A methionine sat at the heart of our site, on a helical surface with greasy side chains in the middle and arginines along the edge. That surface belonged to a MarR family transcriptional regulator from Burkholderiaceae, and facing it was a minibinder of 91 residues.

Here was the target: MSNTASTTDSILEFMSFRLNRLCEMTKSSASGFYEREFGIGLRELRVLRFAGLEPGLTLTRLIELVLLEKTVTSKLVTALAKRGLLRREVGEADARQLNLYLTAAGEALVARTYQRGDMLEKMFLSVLTEAEVQTLDRCIDKLTAALIEHQQGADAQAG

And here was the starting binder: MSARRRRRGSFLYQFFFYLQNGPPNDERYYEVLDQLMDAFEENDDERFDRLFNENYDLIESFFDEVAEYLERNGEGDRAARALDMFRDFAQ

Predicted structure:
Amino acid sequence: MSNTASTTDSILEFMSFRLNRLCEMTKSSASGFYEREFGIGLRELRVLRFAGLEPGLTLTRLIELVLLEKTVTSKLVTALAKRGLLRREVGEADARQLNLYLTAAGEALVARTYQRGDMLEKMFLSVLTEAEVQTLDRCIDKLTAALIEHQQGADAQAG
Amino acid sequence: MSARRRRRGSFLYQFFFYLQNGPPNDERYYEVLDQLMDAFEENDDERFDRLFNENYDLIESFFDEVAEYLERNGEGDRAARALDMFRDFAQ
Repeated sequence: MSNTASTTDSILEFMSFRLNRLCEMTKSSASGFYEREFGIGLRELRVLRFAGLEPGLTLTRLIELVLLEKTVTSKLVTALAKRGLLRREVGEADARQLNLYLTAAGEALVARTYQRGDMLEKMFLSVLTEAEVQTLDRCIDKLTAALIEHQQGADAQAG
Repeated sequence: MSARRRRRGSFLYQFFFYLQNGPPNDERYYEVLDQLMDAFEENDDERFDRLFNENYDLIESFFDEVAEYLERNGEGDRAARALDMFRDFAQ
């Protein structure tokens, strides 16, 4: 006879575990959508969005912003440049520095992803009333602010 | 957002979710979903209702297929909920 029900039930009751699970599910659905609509994954989209936010940003700056490993980020940049969505320029002051820009195609793609992303978020949040959305928004802000002040890791047990 | 718009958004998200994560994979399902999402984005209730009614049989077939898949995978409770959601929305 298994004792797994009591242990599994215990971990499944933690709010931090449930929040992580919700995030994973929403990311999975969004990833499939962006792949089908645009032929890009969430990591590629993040790179493109930051390059649009900071035209001319260096690869070093991009690595800091996207929170991915350096080699992974470099490979994504190379692939996106090969697809004509991103372009690289050698820095004028330092030939070893690369400055990153969206191409016209990259700009158009990023703009469309914001439009479709906003729609998807509205569809998802439609299971909540307006008051519930506002309360959720405030709760997220409060918890986020507390975590920033304490600088603690992502351990669900520590939350 | 009105209660009717919230019902449409919730329905659309479930249609979207199953299409992204389920076995039904017919281009016609994607085309109908895209049209309904466009009407929802534009807050065009009349066009949404017209598109839904015009494509009723296709949408129903999609949810029947979802339910069959879920049942075969031992998720009968989810299958029943998906069909109930569709029927409740359709009335």

Every structure and outcome you will hear about was predicted by a model, and none was checked at the bench.

The methionine was the target's Met123. The binder's first helix lay across it and the nearby Phe33, while the second helix presented acidic residues to the target's Arg36 and Arg116. Each candidate carried one swap and was compared with the parent, meaning the best design up to that point.

## Candidate 1: position 41

We began with glutamate 41 to lysine, in the binder's second helix. The glutamate formed a salt bridge with the target's Arg116 and rested against Met119.

In this variant, the predicted interaction with the target was greatly weakened. The model could not place the binder with confidence, so we had no new contacts to read. Presumably, a positive charge facing an arginine turned attraction into repulsion.

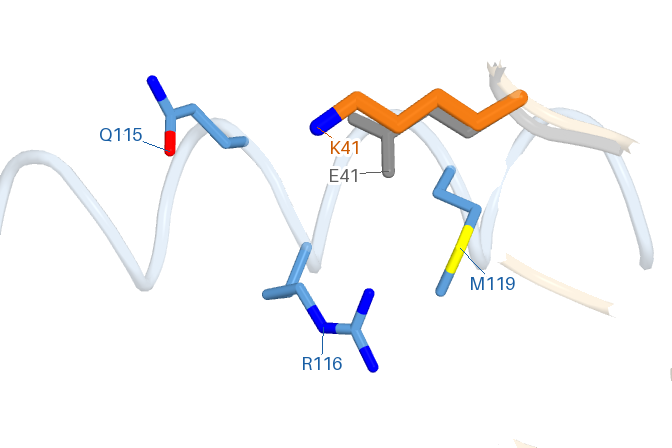
Glutamate 41 to lysine is laid onto the parent's pose near the target's Gln115, Arg116 and Met119, with the old side chain gray, the new one orange and target residues blue. Throughout, dashed lines are the polar contacts of just the one model drawn; some don't hold up in repeat predictions, and the text doesn't count them.

## Candidate 2: position 21

Next came asparagine 21 to tyrosine, in the first helix, where the asparagine was hydrogen-bonded to the target's Ser29.

This variant was expected to bind far less avidly than the parent. The tyrosine found no lasting partner, although the binder's Glu41 picked up a hydrogen bond to the target's Gln115. The ring was probably too long to make the close polar contact that suited asparagine.

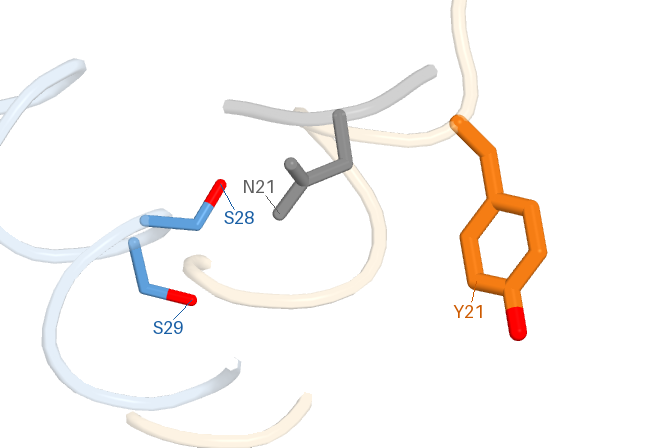
Asparagine 21 to tyrosine is shown beside the target's Ser28 and Ser29.

## Candidate 3: position 1

At the binder's very tip we had methionine 1 to leucine. The methionine only grazed the target's Lys122, Ser126 and Glu130.

Introducing leucine kept the predicted affinity about where it was. It brushed Ser126 and Glu130 just as lightly, suggesting that this end contributed little. The starting design remained the parent.

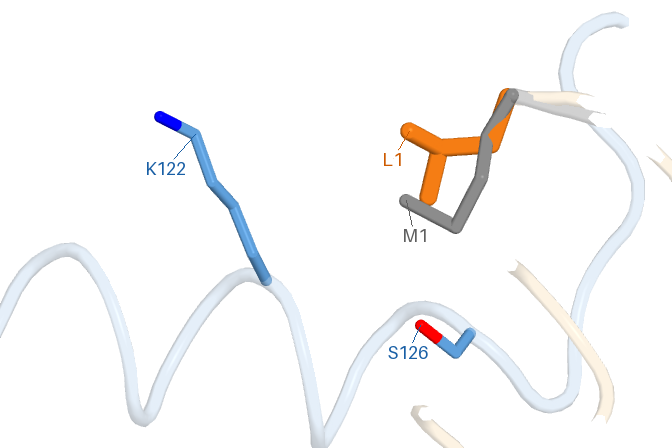
Methionine 1 to leucine is shown near the target's Lys122 and Ser126.

## Candidate 4: position 27

Then came glutamate 27 to glutamine, in the second helix. This glutamate was salt-bridged to the target's Arg36.

In the glutamine variant, the modelled interaction was preserved. The bridge disappeared, and no persistent contact replaced it. Perhaps this ion pair was worth little, as often happens when water competes for the charges. We kept the same parent.

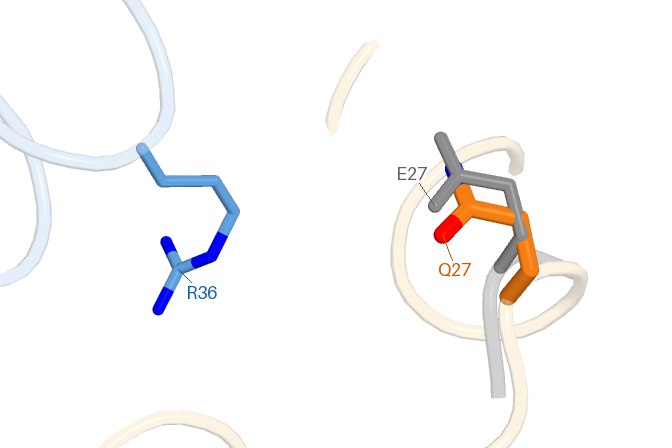
Glutamate 27 to glutamine is shown with the target's Arg36.

## Candidate 5: position 20

Back in the first helix, the swap was glutamine 20 to tyrosine. The glutamine leaned on the target's Phe33 and hydrogen-bonded to its backbone.

The tyrosine variant was predicted to bind more avidly, and it became the parent. The hydrogen bond was gone, but the ring spread over the target's Ser29, Gly32, Phe33 and Arg36. Glycine leaves room on a helix surface, and covering that space with a flat ring plausibly outweighed the lost bond. Elsewhere, the binder's Arg6 left the target's Thr129 for a salt bridge with Glu130.

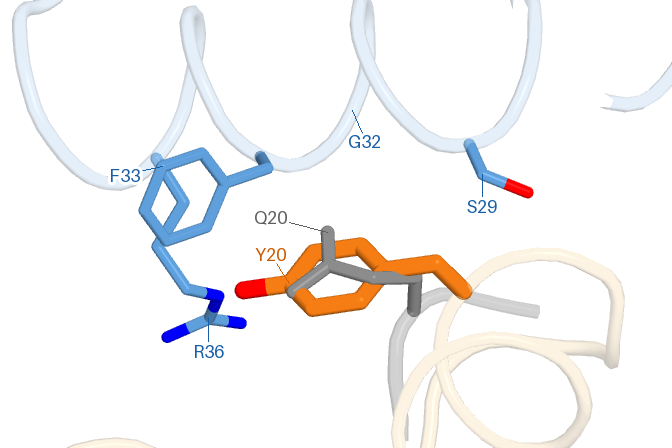
Glutamine 20 to tyrosine is shown against the target's Ser29, Gly32, Phe33 and Arg36.

## Candidate 6: position 41

Now glutamate 41 to lysine was made in the Tyr20 parent. The glutamate still paired with the target's Arg116 and touched Met119.

Introducing lysine sharply lowered the predicted affinity, and again no reliable placement emerged. Apparently the tyrosine could not make up for a reversed charge.

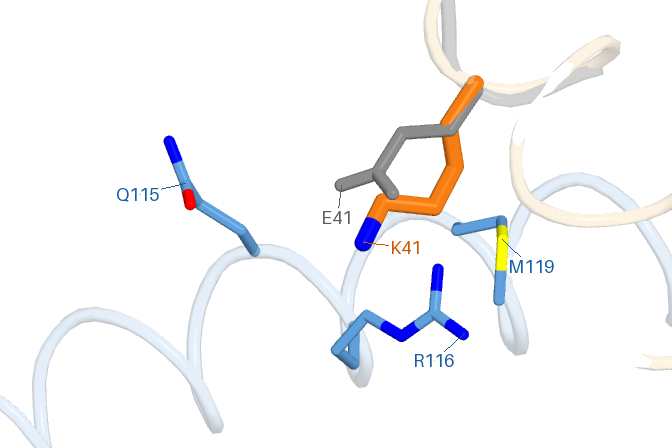
Glutamate 41 to lysine is laid onto the parent's pose near the target's Gln115, Arg116 and Met119.

## Candidate 7: position 17

Next was phenylalanine 17 to tyrosine, in the first helix, where the ring lay against the target's Met25.

In this variant, the computed interaction was strengthened, so we carried Tyr17 forward alongside Tyr20. The new ring also lay against Met25. Meanwhile, the binder's Arg6 lost its bridge to Glu130, and its Ser10 lost touch with the target's Val127. These contacts did not explain the gain.

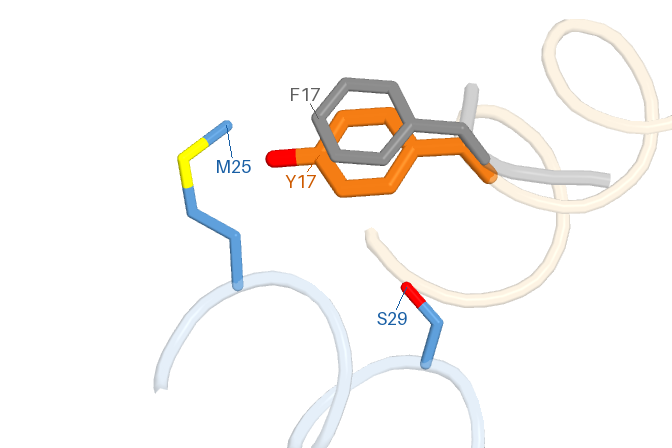
Phenylalanine 17 to tyrosine is shown with the target's Met25 and Ser29.

## Candidate 8: position 16

One residue over came phenylalanine 16 to tyrosine. This ring nestled among the target's Ser29, Phe33, Leu120 and Met123.

The variant was expected to bind about as well as the parent, which stayed in place. Tyrosine held the same neighbours and added hydrogen bonds to the backbone of the target's Ser29 and Ala30. Those bonds may only have repaid the cost of taking a hydroxyl out of water.

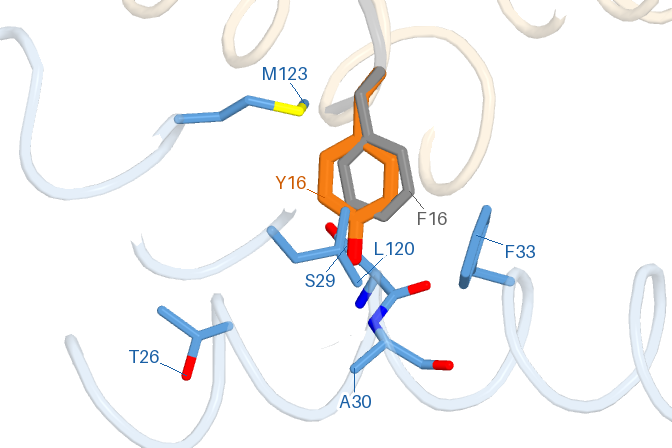
Phenylalanine 16 to tyrosine is shown among the target's Thr26, Ser29, Ala30, Phe33, Leu120 and Met123.

## Candidate 9: position 40

In the second helix we had phenylalanine 40 to valine. The phenylalanine pressed against the target's Met123.

Introducing valine cut the predicted affinity steeply. It touched Met119 instead, and other contacts went too: the binder's Phe16 with Met123, Ser10 with Ser126, and Glu41 with Arg112, a salt bridge the parent had acquired. A small, branched residue probably left a gap and unsettled the surrounding packing.

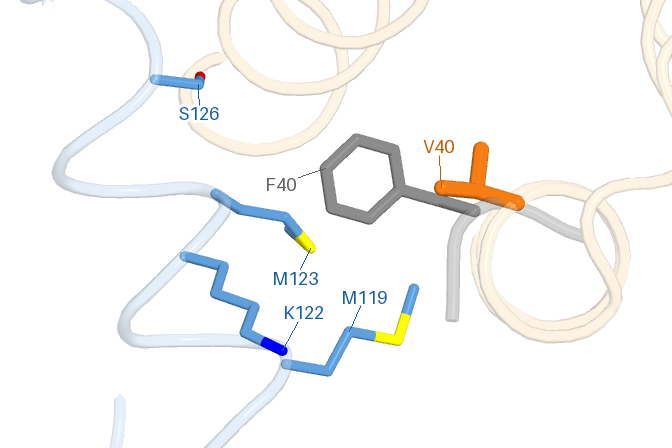
Phenylalanine 40 to valine is shown with the target's Met119, Lys122, Met123 and Ser126.

## Candidate 10: position 10

Then came serine 10 to valine, in the first helix. The serine sat against the target's Ser126.

In the valine variant, the predicted interaction held steady. Valine reached both Ser126 and Val127, but the extra contact seemed too marginal to matter, and the swap was left behind.

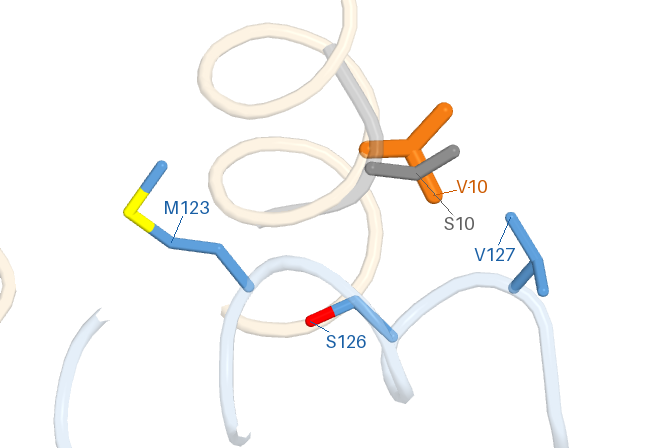
Serine 10 to valine is shown near the target's Met123, Ser126 and Val127.

## Candidate 11: position 20

The next swap was tyrosine 20 to asparagine. The binder's tyrosine covered the target's Ser29, Gly32, Phe33 and Arg36.

This variant was predicted to bind less avidly than the parent. Asparagine still touched Ser29, Gly32 and Phe33, and hydrogen-bonded to the Phe33 backbone, but it fell short of Arg36. The binder's Glu41 also lost its bridge to Arg112. As with the original glutamine, an amide seemed a poor substitute for a broad ring.

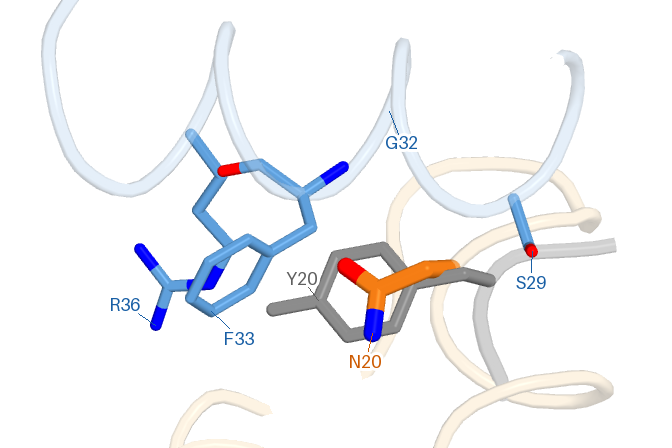
Tyrosine 20 to asparagine is shown against the target's Ser29, Gly32, Phe33 and Arg36.

## Candidate 12: position 25

In the loop between the binder's first two helices came asparagine 25 to serine. The asparagine had no regular partner on the target.

Introducing serine left the computed affinity essentially unchanged. It found no partner either, presumably because it lay outside the interface, and the parent stood.

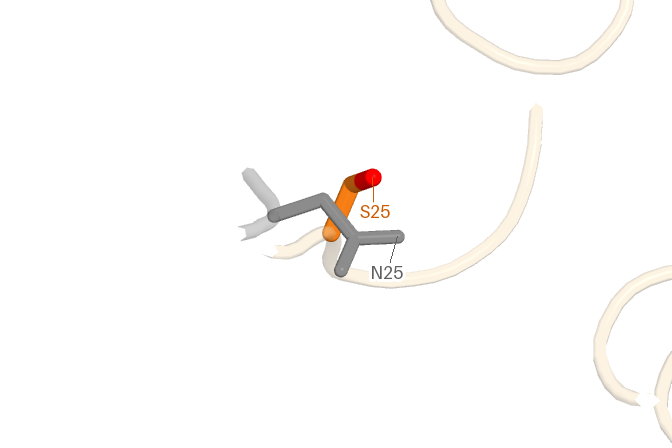
Asparagine 25 to serine is shown, with no target residue close enough to draw.

## Candidate 13: position 6

Early in the first helix we had arginine 6 to histidine. In this parent, the arginine rested on the target's Thr129.

In the histidine variant, the modelled interaction was weakened. Histidine merely skimmed the target's Ser126 and Leu128. The binder's Ser10 regained Val127, while its Asn21 lost a hydrogen bond that the parent made to Ser28. Arginine's long reach may have been what suited this edge.

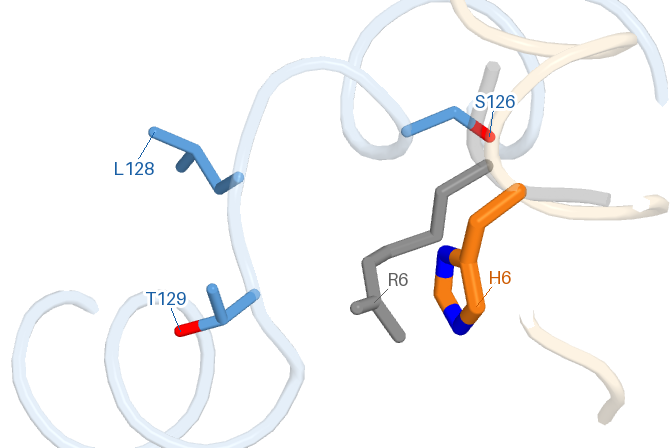
Arginine 6 to histidine is shown near the target's Ser126, Leu128 and Thr129.

## Candidate 14: position 13

Further along that helix came tyrosine 13 to glutamine. The tyrosine lay across the target's Met123 and Phe124.

This variant was expected to bind much less avidly than the parent. Glutamine stayed against Phe124 and hydrogen-bonded to its backbone, but let go of Met123. The binder's Ser10 lost Ser126, and its Glu41 lost Arg112. A polar bond apparently could not replace a ring on this greasy patch.

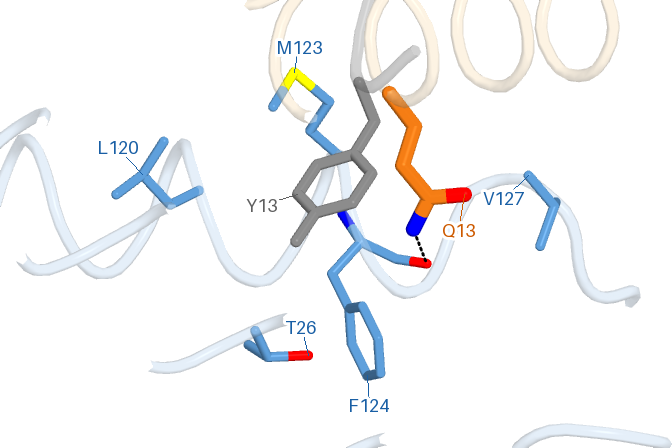
Tyrosine 13 to glutamine is shown among the target's Thr26, Leu120, Met123, Phe124 and Val127.

## Candidate 15: position 30

In the second helix, the swap was tyrosine 30 to glutamine. This tyrosine leaned on the target's Arg36.

Introducing glutamine roughly maintained the predicted affinity. It leaned on Arg36 too, so this contact did not seem to need a ring. The parent was unchanged.

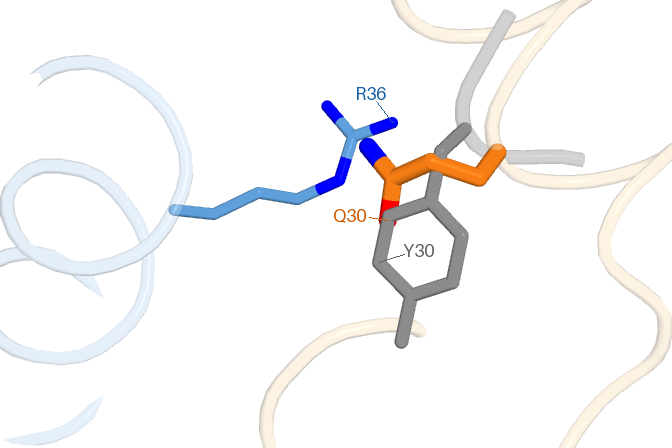
Tyrosine 30 to glutamine is shown with the target's Arg36.

## Candidate 16: position 20

Then tyrosine 20 to glutamine restored the starting residue, now with Tyr17 present. The outgoing ring spanned the target's Ser29, Gly32, Phe33 and Arg36.

In this variant, the predicted interaction was weakened. Glutamine recovered its backbone hydrogen bond but touched only Phe33, and the binder's Asn21 lost its bond to Ser28. Once more, coverage appeared to count for more here than a hydrogen bond.

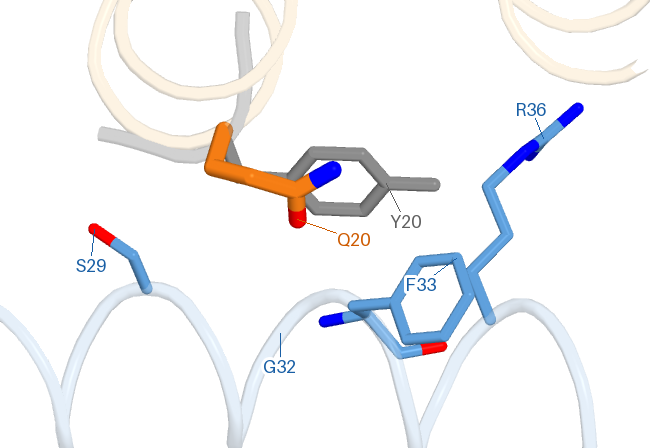
Tyrosine 20 to glutamine is shown against the target's Ser29, Gly32, Phe33 and Arg36.

## Candidate 17: position 16

Next came phenylalanine 16 to arginine. The binder's ring sat among the target's Ser29, Phe33, Leu120 and Met123.

The arginine variant was predicted to bind far less avidly than the parent. It kept Leu120 and Met123 and hydrogen-bonded to Ser29, including its backbone, but lost Phe33. The binder's Ser10 and Tyr13 gained contact with Val127, while Asn21 lost its bond to Ser29 and Glu41 its bridge to Arg112. A pocket that accepted either aromatic ring probably could not tolerate a buried charge.

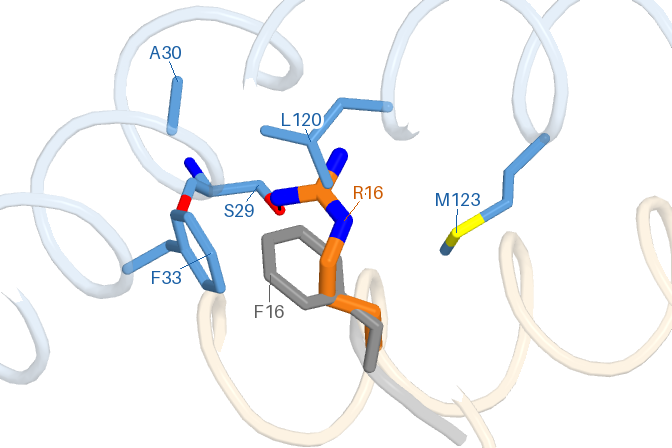
Phenylalanine 16 to arginine is shown among the target's Ser29, Ala30, Phe33, Leu120 and Met123.

## What the target wanted

Our best design was candidate 7, which combined glutamine 20 to tyrosine with phenylalanine 17 to tyrosine. It was predicted to bind far better than the start, with a confidently modelled interface.

Its sequence was: MSARRRRRGSFLYQFFYYLYNGPPNDERYYEVLDQLMDAFEENDDERFDRLFNENYDLIESFFDEVAEYLERNGEGDRAARALDMFRDFAQ

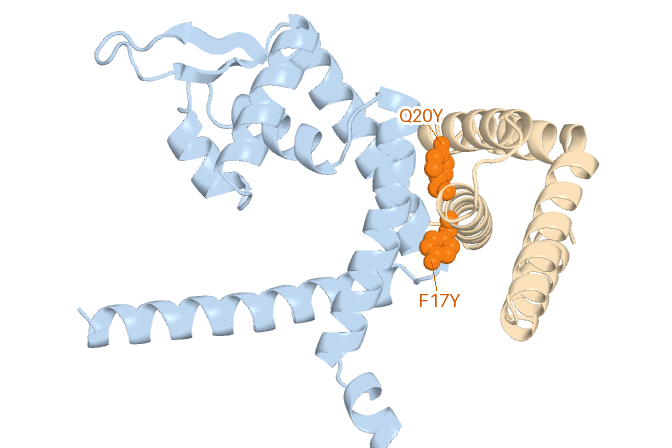
The final complex is shown with the target pale blue, the binder pale orange and the side chains that differ from the start as orange spheres.

So what should you take home? The predictions favored aromatic rings around the target's Met123: the binder's Tyr13, Phe40, and either phenylalanine or tyrosine at position 16. Leu12 and Met37 joined that cluster but were never varied. They also favored the binder's Tyr20 over the target's Gly32 and Phe33, and Tyr17 beside Met25, though the benefit of that hydroxyl remained unexplained.

Around the rings, they favored the binder's Glu41 facing the target's Arg112 and Arg116, a compact Asn21 bonding to Ser28 and Ser29, and a long Arg6 reaching Thr129. Binder positions 1, 10, 25, 27 and 30 tolerated the swaps tried.

The things to avoid, by these predictions, were a positive charge at binder position 16 or 41, a bulky ring at 21, a shorter residue at 6 or 40, and trading the ring at 13 or 20 for an amide, even one that made a hydrogen bond.